Designing a helical minibinder against an AraC-type protein

The target is an AraC-type DNA-binding protein from Azospirillaceae, possibly a single domain of it.

Target sequence: MSDLAFDNGGAIAPSPCPPHRGGLAPWQLRRVLRMMGNLAGDHGLADLARECGISVGHFSRAFKQSAGMPPHQWLLERRVAQARHLLATSPSPIAEIAQQCGFADQSHLTRVFERITGTTPGRWRRQLPGVVPENEQPPVG

The starting binder has three helices and 63 residues: MSPEKRRRLERLLRRAERVAKAGGPDMFERLDRILEQIQELAEGDPEADAALAEVHKAIIRLA

Computed backbone of the complex, before any changes:
Amino acid sequence: MSDLAFDNGGAIAPSPCPPHRGGLAPWQLRRVLRMMGNLAGDHGLADLARECGISVGHFSRAFKQSAGMPPHQWLLERRVAQARHLLATSPSPIAEIAQQCGFADQSHLTRVFERITGTTPGRWRRQLPGVVPENEQPPVG
Amino acid sequence: MSPEKRRRLERLLRRAERVAKAGGPDMFERLDRILEQIQELAEGDPEADAALAEVHKAIIRLA
Repeated sequence: MSDLAFDNGGAIAPSPCPPHRGGLAPWQLRRVLRMMGNLAGDHGLADLARECGISVGHFSRAFKQSAGMPPHQWLLERRVAQARHLLATSPSPIAEIAQQCGFADQSHLTRVFERITGTTPGRWRRQLPGVVPENEQPPVG
Repeated sequence: MSPEKRRRLERLLRRAERVAKAGGPDMFERLDRILEQIQELAEGDPEADAALAEVHKAIIRLA
């Protein structure tokens, strides 16, 4: 029927302000990670904080404590991880992979990918065993 | 908010933008420190919450 119709049992968080002051409550973290799992979506900090029922400043601190890194870093690392997966499992052009992962364009993917992994998407793909590189274009720099 | 706090907030916003544009191996750690300073100015202040949201958007786009 729908993945929204799971057995909620009428359960709501015991309070919008649980006593755990150092991080997000489990329901808050679950909701935010689900939202951020849509890698191509717009994940404004205000929207994420609103879904948690807390201020932007509070959300940013609490997310970092629960996830181990700030929200912007988490999202960018997830986008790069998905890009690595697509580079390994499909022959799609790097520009198309960038769009699928939520990057603005190929240059944006390449810049962030290099900052996080230390290499470019094209070089990384060429170094994979069993990858078919026939649709590669010369790297743009 | 006081003129002093607003001026400090504006400096932090400009610094965050410069760090995101320049990048570098410690960009995320430097941005995190700047965001913490904005958060300290701004517990509950709508202007500082808006500034945090703008920095986050800029990081995602510029980094």

The site is mostly helical. It includes the target's nonpolar Leu45, Val56, Leu75 and Leu76, its His72 and His108, and its basic Arg61, Lys64, Arg111 and Arg115. All structures and binding outcomes here are computed predictions, not experimental observations. Each candidate is made from the best design so far, called the parent, and compared with it. Changes always refer to the binder.

1. Following Ala20Glu and His56Tyr, the complex shows greatly impaired predicted binding. In the parent, Ala20 in helix 1 grazes target Arg115, while His56 in helix 3 lies against target Leu45, Pro71 and His72 and hydrogen-bonds to the backbone of His43. The candidate has no reliable pose. Tyrosine may be too large for the histidine's niche, but either change could be responsible. Both are discarded.

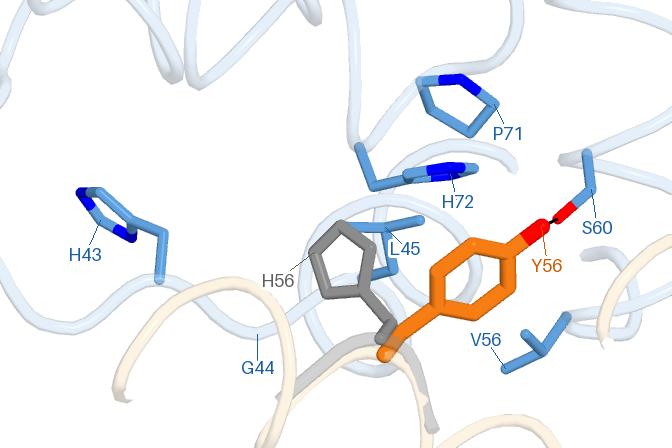
His56Tyr near target Leu45, Pro71 and His72, with the old side chain in gray, the new one in orange and target residues in blue. The close-ups each come from a single predicted structure, whose polar contacts are dashed; only those that persist from model to model count as bonds in the text.

2. Predicted binding verdict, Ala63Asp in the binder: worsened. The terminal alanine hydrogen-bonds through its backbone to target Arg111 and Arg115. An acid might seem to suit these arginines, yet the candidate cannot be placed with confidence. The old contacts do not explain the loss, and alanine stays.

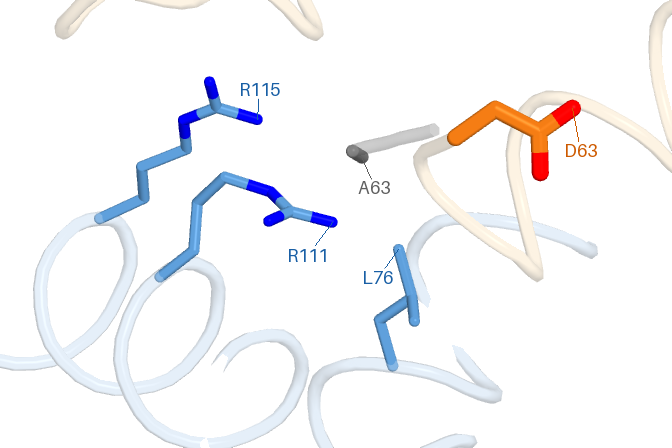
Ala63Asp overlaid on the parent's pose, with target Leu76, Arg111 and Arg115.

3. As far as predicted binding goes, Glu40Asp is beneficial. Neither acid makes a lasting target contact from this position in helix 2, but the neighboring Gln39 now rests against target Arg61. Shortening the side chain may therefore help indirectly. This candidate becomes the parent.

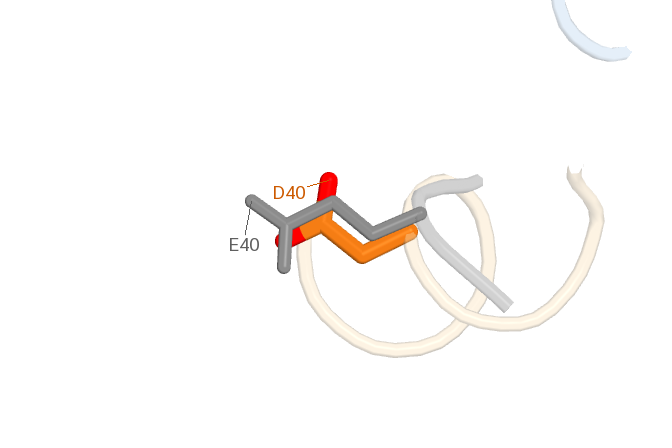
Glu40Asp, with no target residue near enough to be drawn.

4. Following Ser2Pro and Gln39Ile, modelled binding improves. Position 2, in the opening loop, has no stable target contact before or after. At position 39, isoleucine gives up glutamine's hydrogen bond to target Ser60 and sits against Gly57 and Arg61, while binder Glu36 gains a salt bridge to Arg61. A branched hydrocarbon plausibly suits the surface left open by a glycine, although the two changes are not tested separately. Both are carried forward.

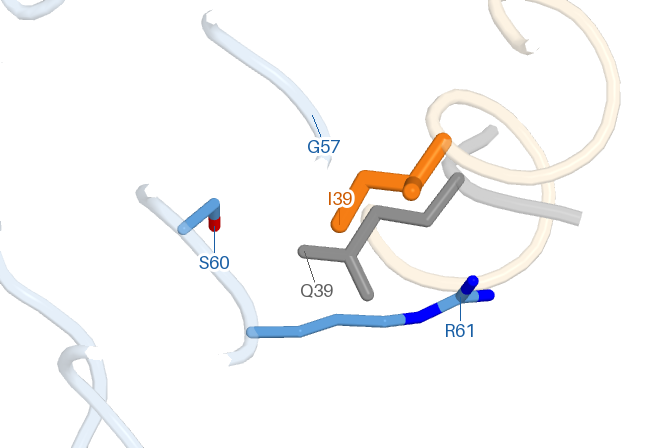
Gln39Ile beside target Gly57, Ser60 and Arg61.

5. The predicted verdict on Ile39Gln with His56Tyr is much worse binding. The first change removes the isoleucine from target Gly57 and Arg61. The second replaces the histidine lodged against target Leu45, Pro71 and His72, now hydrogen-bonded to the His72 backbone. No dependable pose emerges. Since earlier parents accommodate Gln39, suspicion falls mainly on tyrosine. The parent stands.

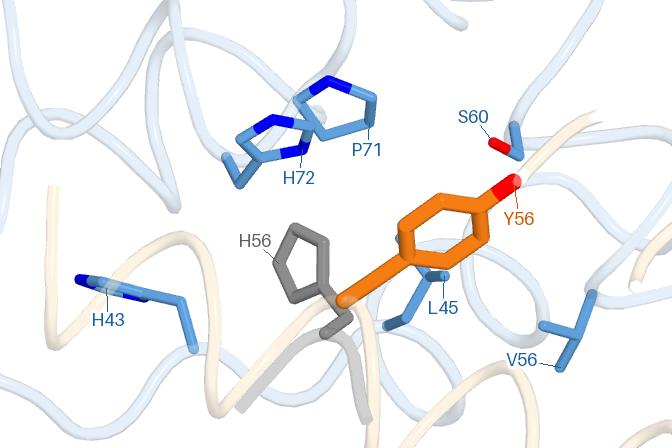
His56Tyr overlaid on the parent's pose, with target Leu45, Pro71 and His72.

6. For predicted binding, Gly23Leu with Leu52Arg is strongly detrimental. In the parent, the loop residue Gly23 brushes target Arg115, and Leu52 in helix 3 covers target Val56. The candidate binds differently in the model: Leu23 meets target His85, while Arg52 lies on target Leu29 and hydrogen-bonds to the Ser66 backbone. Putting a charge against valine may disfavor the original pose, as may losing a flexible glycine. Neither change is kept.

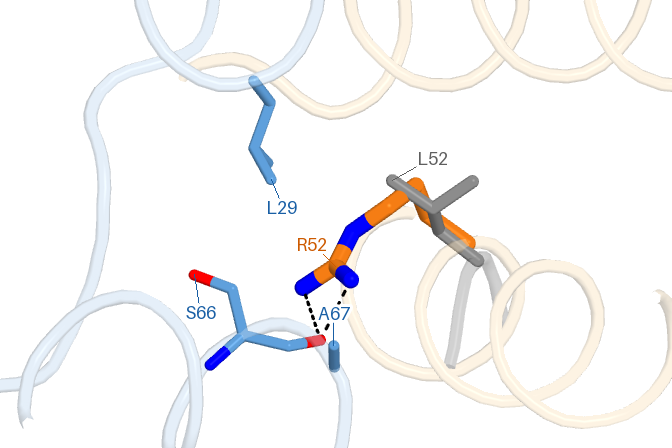
Leu52Arg near target Leu29, Ser66 and Ala67, with the parent overlaid on the candidate's pose.

7. Following Leu31Trp, the complex shows severely impaired predicted binding. Leu31 in helix 2 only skims target His72, so a larger residue could in principle extend the contact. With tryptophan, however, the binder has no reliable placement. The indole may crowd the interface or the binder's own helices. Leucine stays.

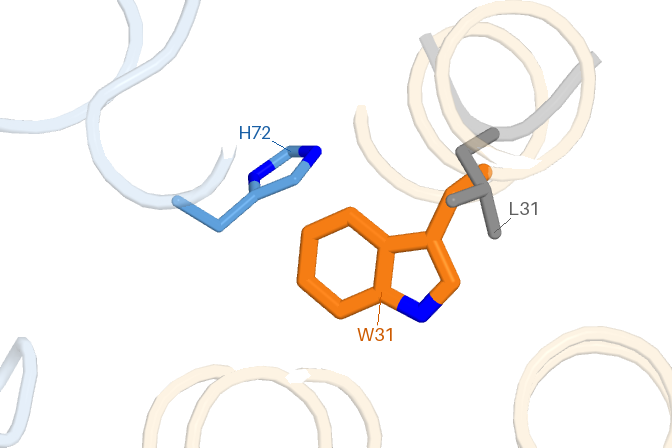
Leu31Trp beside target His72.

8. Computed binding verdict, Asp32Glu with Asp49Glu: greatly worsened. Asp32 in helix 2 forms a salt bridge with target Lys64. Asp49 in helix 3 touches target Val56 and hydrogen-bonds to the Gly57 backbone. Both changes preserve charge while adding a methylene, yet the pose becomes uncertain. Reach probably matters at one or both positions, and the aspartates remain.

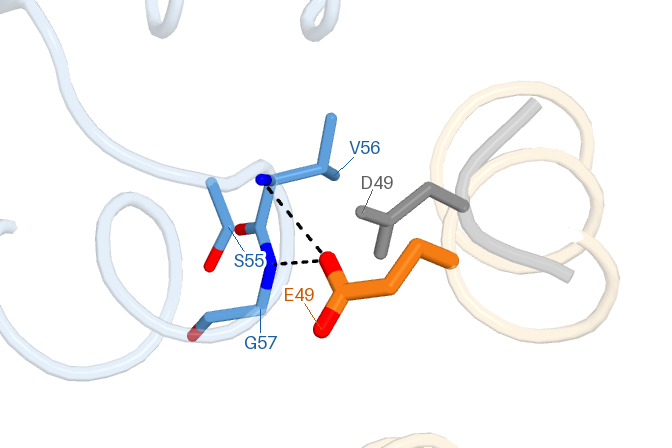
Asp49Glu near target Ser55, Val56 and Gly57.

9. As far as modelled binding goes, Ala53Trp is highly detrimental. Ala53 in helix 3 sits against target Ala46, and the tryptophan candidate yields no trustworthy pose. Contact between two alanines implies a close approach, which probably leaves no room for a double ring. Alanine is retained.

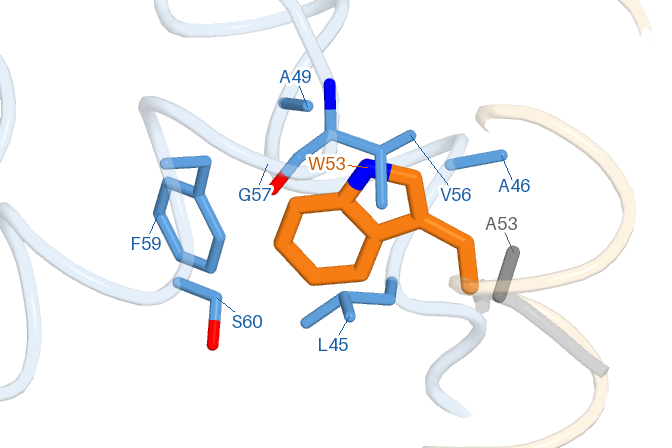
Ala53Trp overlaid on the parent's pose, with target Leu45, Ala46 and Val56.

10. Following Glu36Tyr, predicted binding falls sharply. From helix 2, Glu36 forms salt bridges with target Arg61 and Lys64. Neutral tyrosine cannot reproduce this pairing, and no convincing complex is found. Because the change is made alone, it is good evidence that this basic patch favors an acidic partner. Glutamate stays.

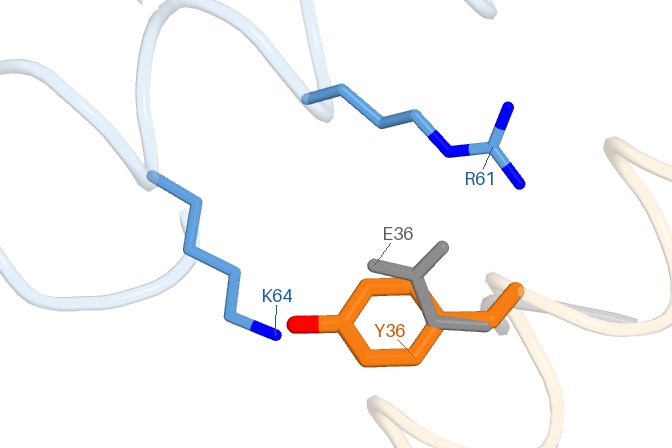
Glu36Tyr overlaid on the parent's pose, with target Arg61 and Lys64.

11. The predicted verdict on Phe28Tyr with Glu36Tyr is far weaker binding. Phe28 in helix 2 nestles among target His72, Gln73, Leu76 and Arg115, while Glu36 supplies the salt bridges just described. The candidate has no settled pose. Glu36Tyr is damaging enough alone, so little can be learned about the added hydroxyl at position 28. The parent is unchanged.

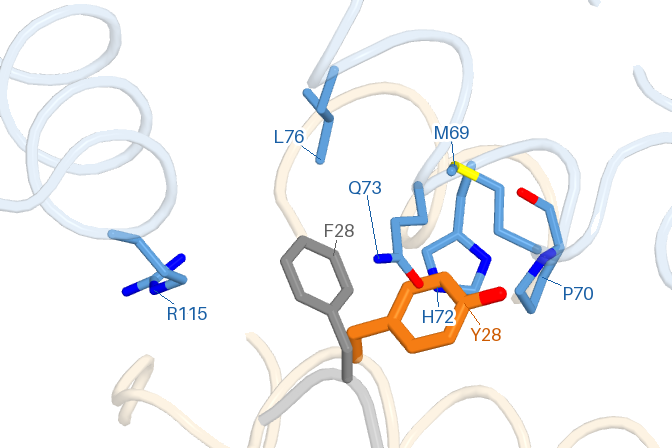
Phe28Tyr overlaid on the parent's pose, with target His72, Gln73, Leu76 and Arg115.

12. For computed binding, Asp49Ser with Ile60Tyr is very detrimental. Serine lacks the charge and reach of the aspartate bonded to the backbone of target Gly57. Ile60 in helix 3 fits against target His72 and Leu75, with a backbone hydrogen bond to His108, and tyrosine is bulkier and more polar. Either change could explain why the pose is no longer reliable, and both are dropped.

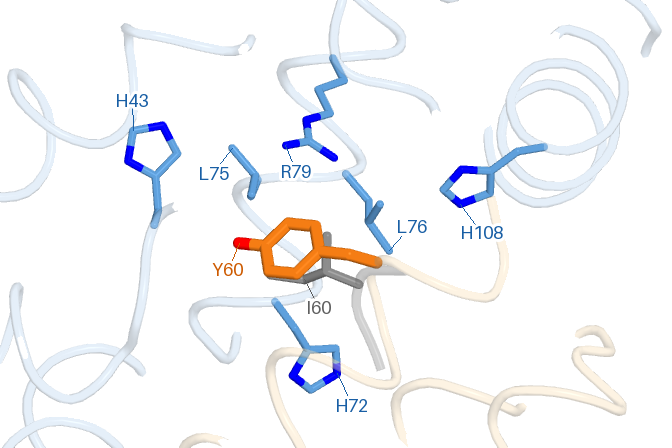
Ile60Tyr overlaid on the parent's pose, with target His72, Leu75 and His108.

13. Following Met27Ile and Ile60Ala, the complex shows much poorer predicted binding. Met27 in helix 2 lies along target Arg115, and isoleucine is shorter and less flexible. Alanine at position 60 removes most of the hydrocarbon facing target His72 and Leu75. The candidate cannot be placed dependably, perhaps because nonpolar contact is lost at either site. The parent stands.

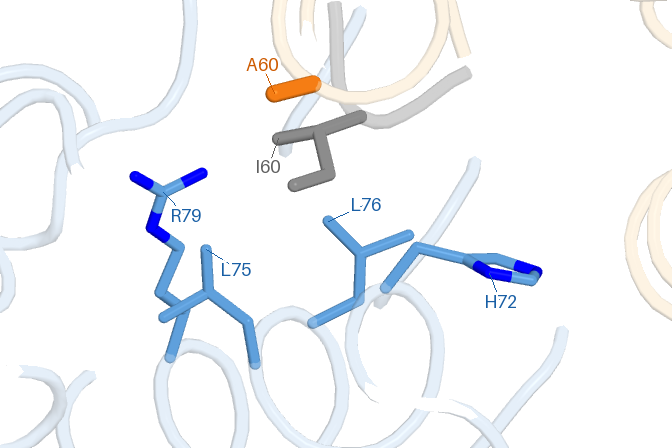
Ile60Ala near target His72, Leu75 and Leu76.

14. Modelled binding verdict, Met27Gln with Ile60Leu: greatly worsened. Glutamine offers target Arg115 a polar amide in place of methionine's thioether. Leucine matches isoleucine in size but branches differently against target His72 and Leu75. Again the pose is uncertain. Position 60 may demand a precise shape, although the change at 27 could equally be the cause. Neither is kept.

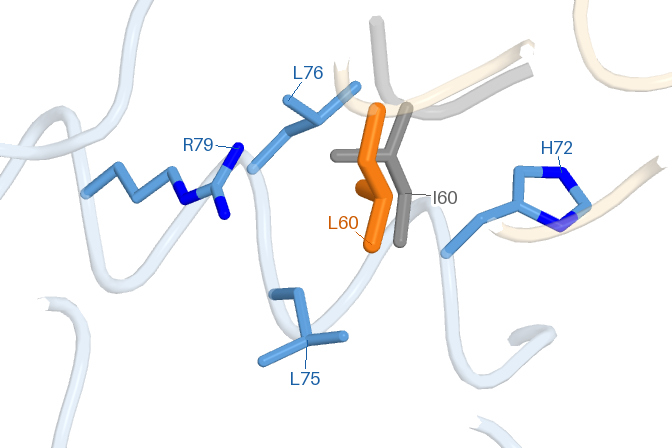
Ile60Leu near target His72, Leu75 and Leu76.

15. As far as predicted binding goes, Glu36Met with Ile39Leu is strongly detrimental. Methionine removes the charge paired with target Arg61 and Lys64, while leucine reshapes the side chain facing Gly57 and Arg61. No reliable pose results. As with Glu36Tyr, the missing acid is a likely cause, which leaves the effect of leucine unresolved. Both changes are discarded.

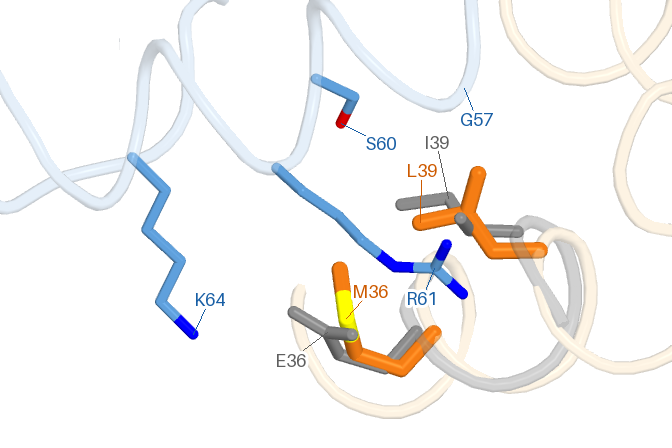
Ile39Leu and Glu36Met with target Gly57, Ser60, Arg61 and Lys64.

16. Following Glu10Arg and His56Phe, computed binding is greatly impaired. Glu10 in helix 1 has no persistent target contact. Phenylalanine at 56 keeps a ring to face target Leu45, Pro71 and His72, but cannot make histidine's hydrogen bond. The candidate has no dependable pose. Together with the tyrosine candidates, this suggests a need for a small polar ring, though position 56 is never changed alone. The parent is retained.

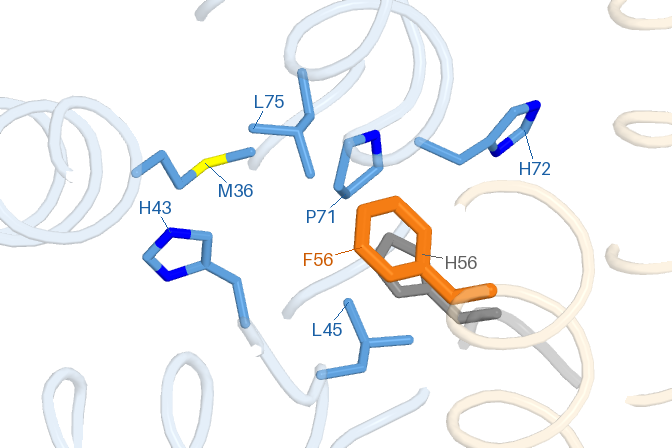
His56Phe overlaid on the parent's pose, with target Leu45, Pro71 and His72.

17. Predicted binding verdict, Leu35Phe with Ile59Val: greatly improved. Leu35 in helix 2 only grazes target His72, whereas phenylalanine packs against it. In helix 3, shortening Ile59 to valine reduces its contact with the same histidine to a light touch. An aromatic ring is a good partner for an imidazole, and valine may make room for it, but the credit belongs to the pair. This candidate becomes the parent.

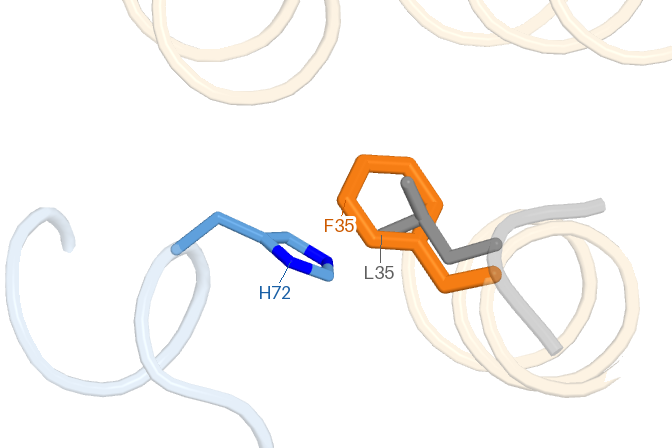
Leu35Phe beside target His72.

18. For predicted binding, Phe28Tyr with Asp49Tyr is highly detrimental. Phe28 now contacts target His72, Gln73, Leu76 and Ile116, a partly nonpolar setting that may not welcome a hydroxyl. Asp49 lies against target Ser55 and Val56 and hydrogen-bonds to the backbones of Val56 and Gly57, an arrangement that tyrosine is unlikely to reproduce. The pose becomes unreliable, and neither change is kept.

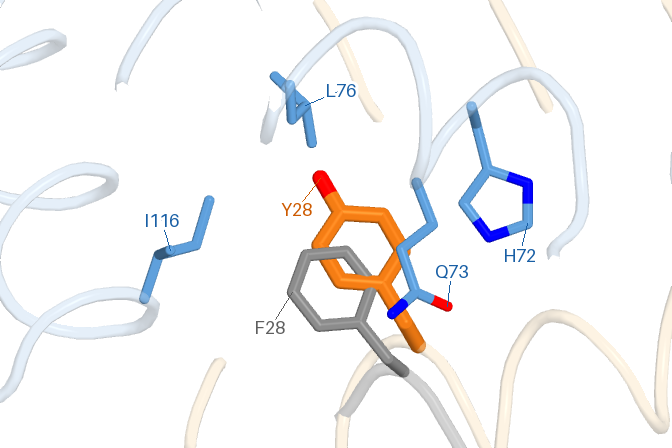
Phe28Tyr overlaid on the parent's pose, with target His72, Gln73, Leu76 and Ile116.

The best design is candidate 17, which carries Ser2Pro, Leu35Phe, Gln39Ile, Glu40Asp and Ile59Val. It has a confidently modelled interface and is predicted to bind far better than the starting design.

Final sequence: MPPEKRRRLERLLRRAERVAKAGGPDMFERLDRIFEQIIDLAEGDPEADAALAEVHKAVIRLA

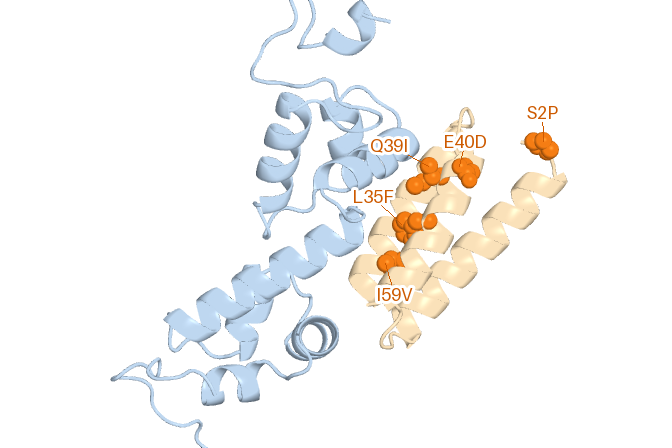
The final complex, with the target in pale blue, the binder in pale orange and side chains that differ from the start as orange spheres.

The predictions favor a binder that surrounds target His72 with well-fitted side chains: Phe28, Leu31, Phe35, His56 and Ile60, with the smaller Val59 accompanying Phe35. Histidine at 56 supplies both a ring and a hydrogen bond. Nearby, binder Leu52 and the small Ala53 cover target Val56, while the short acid Asp49 bonds to the target's backbone.

Opposite target Arg61 and Lys64, the favored side chains are acidic. In the final model, binder Glu36 pairs with both, Asp32 with Lys64 and Asp40 with Arg61, while nonpolar Ile39 rests alongside. Elsewhere, binder Lys57 pairs with target Asp42, Met27 lies on target Arg115, and the backbone of Ala63 engages target Arg111 and Arg115.

The clearest things to avoid, each tested alone, are tryptophan at 31 or 53, tyrosine in place of the acid at 36, and aspartate at 63. Replacements at 27, 28, 32, 49, 52, 56 and 60 also fare poorly, though only in pairs, so the predictions favor keeping those residues with less certainty about each one.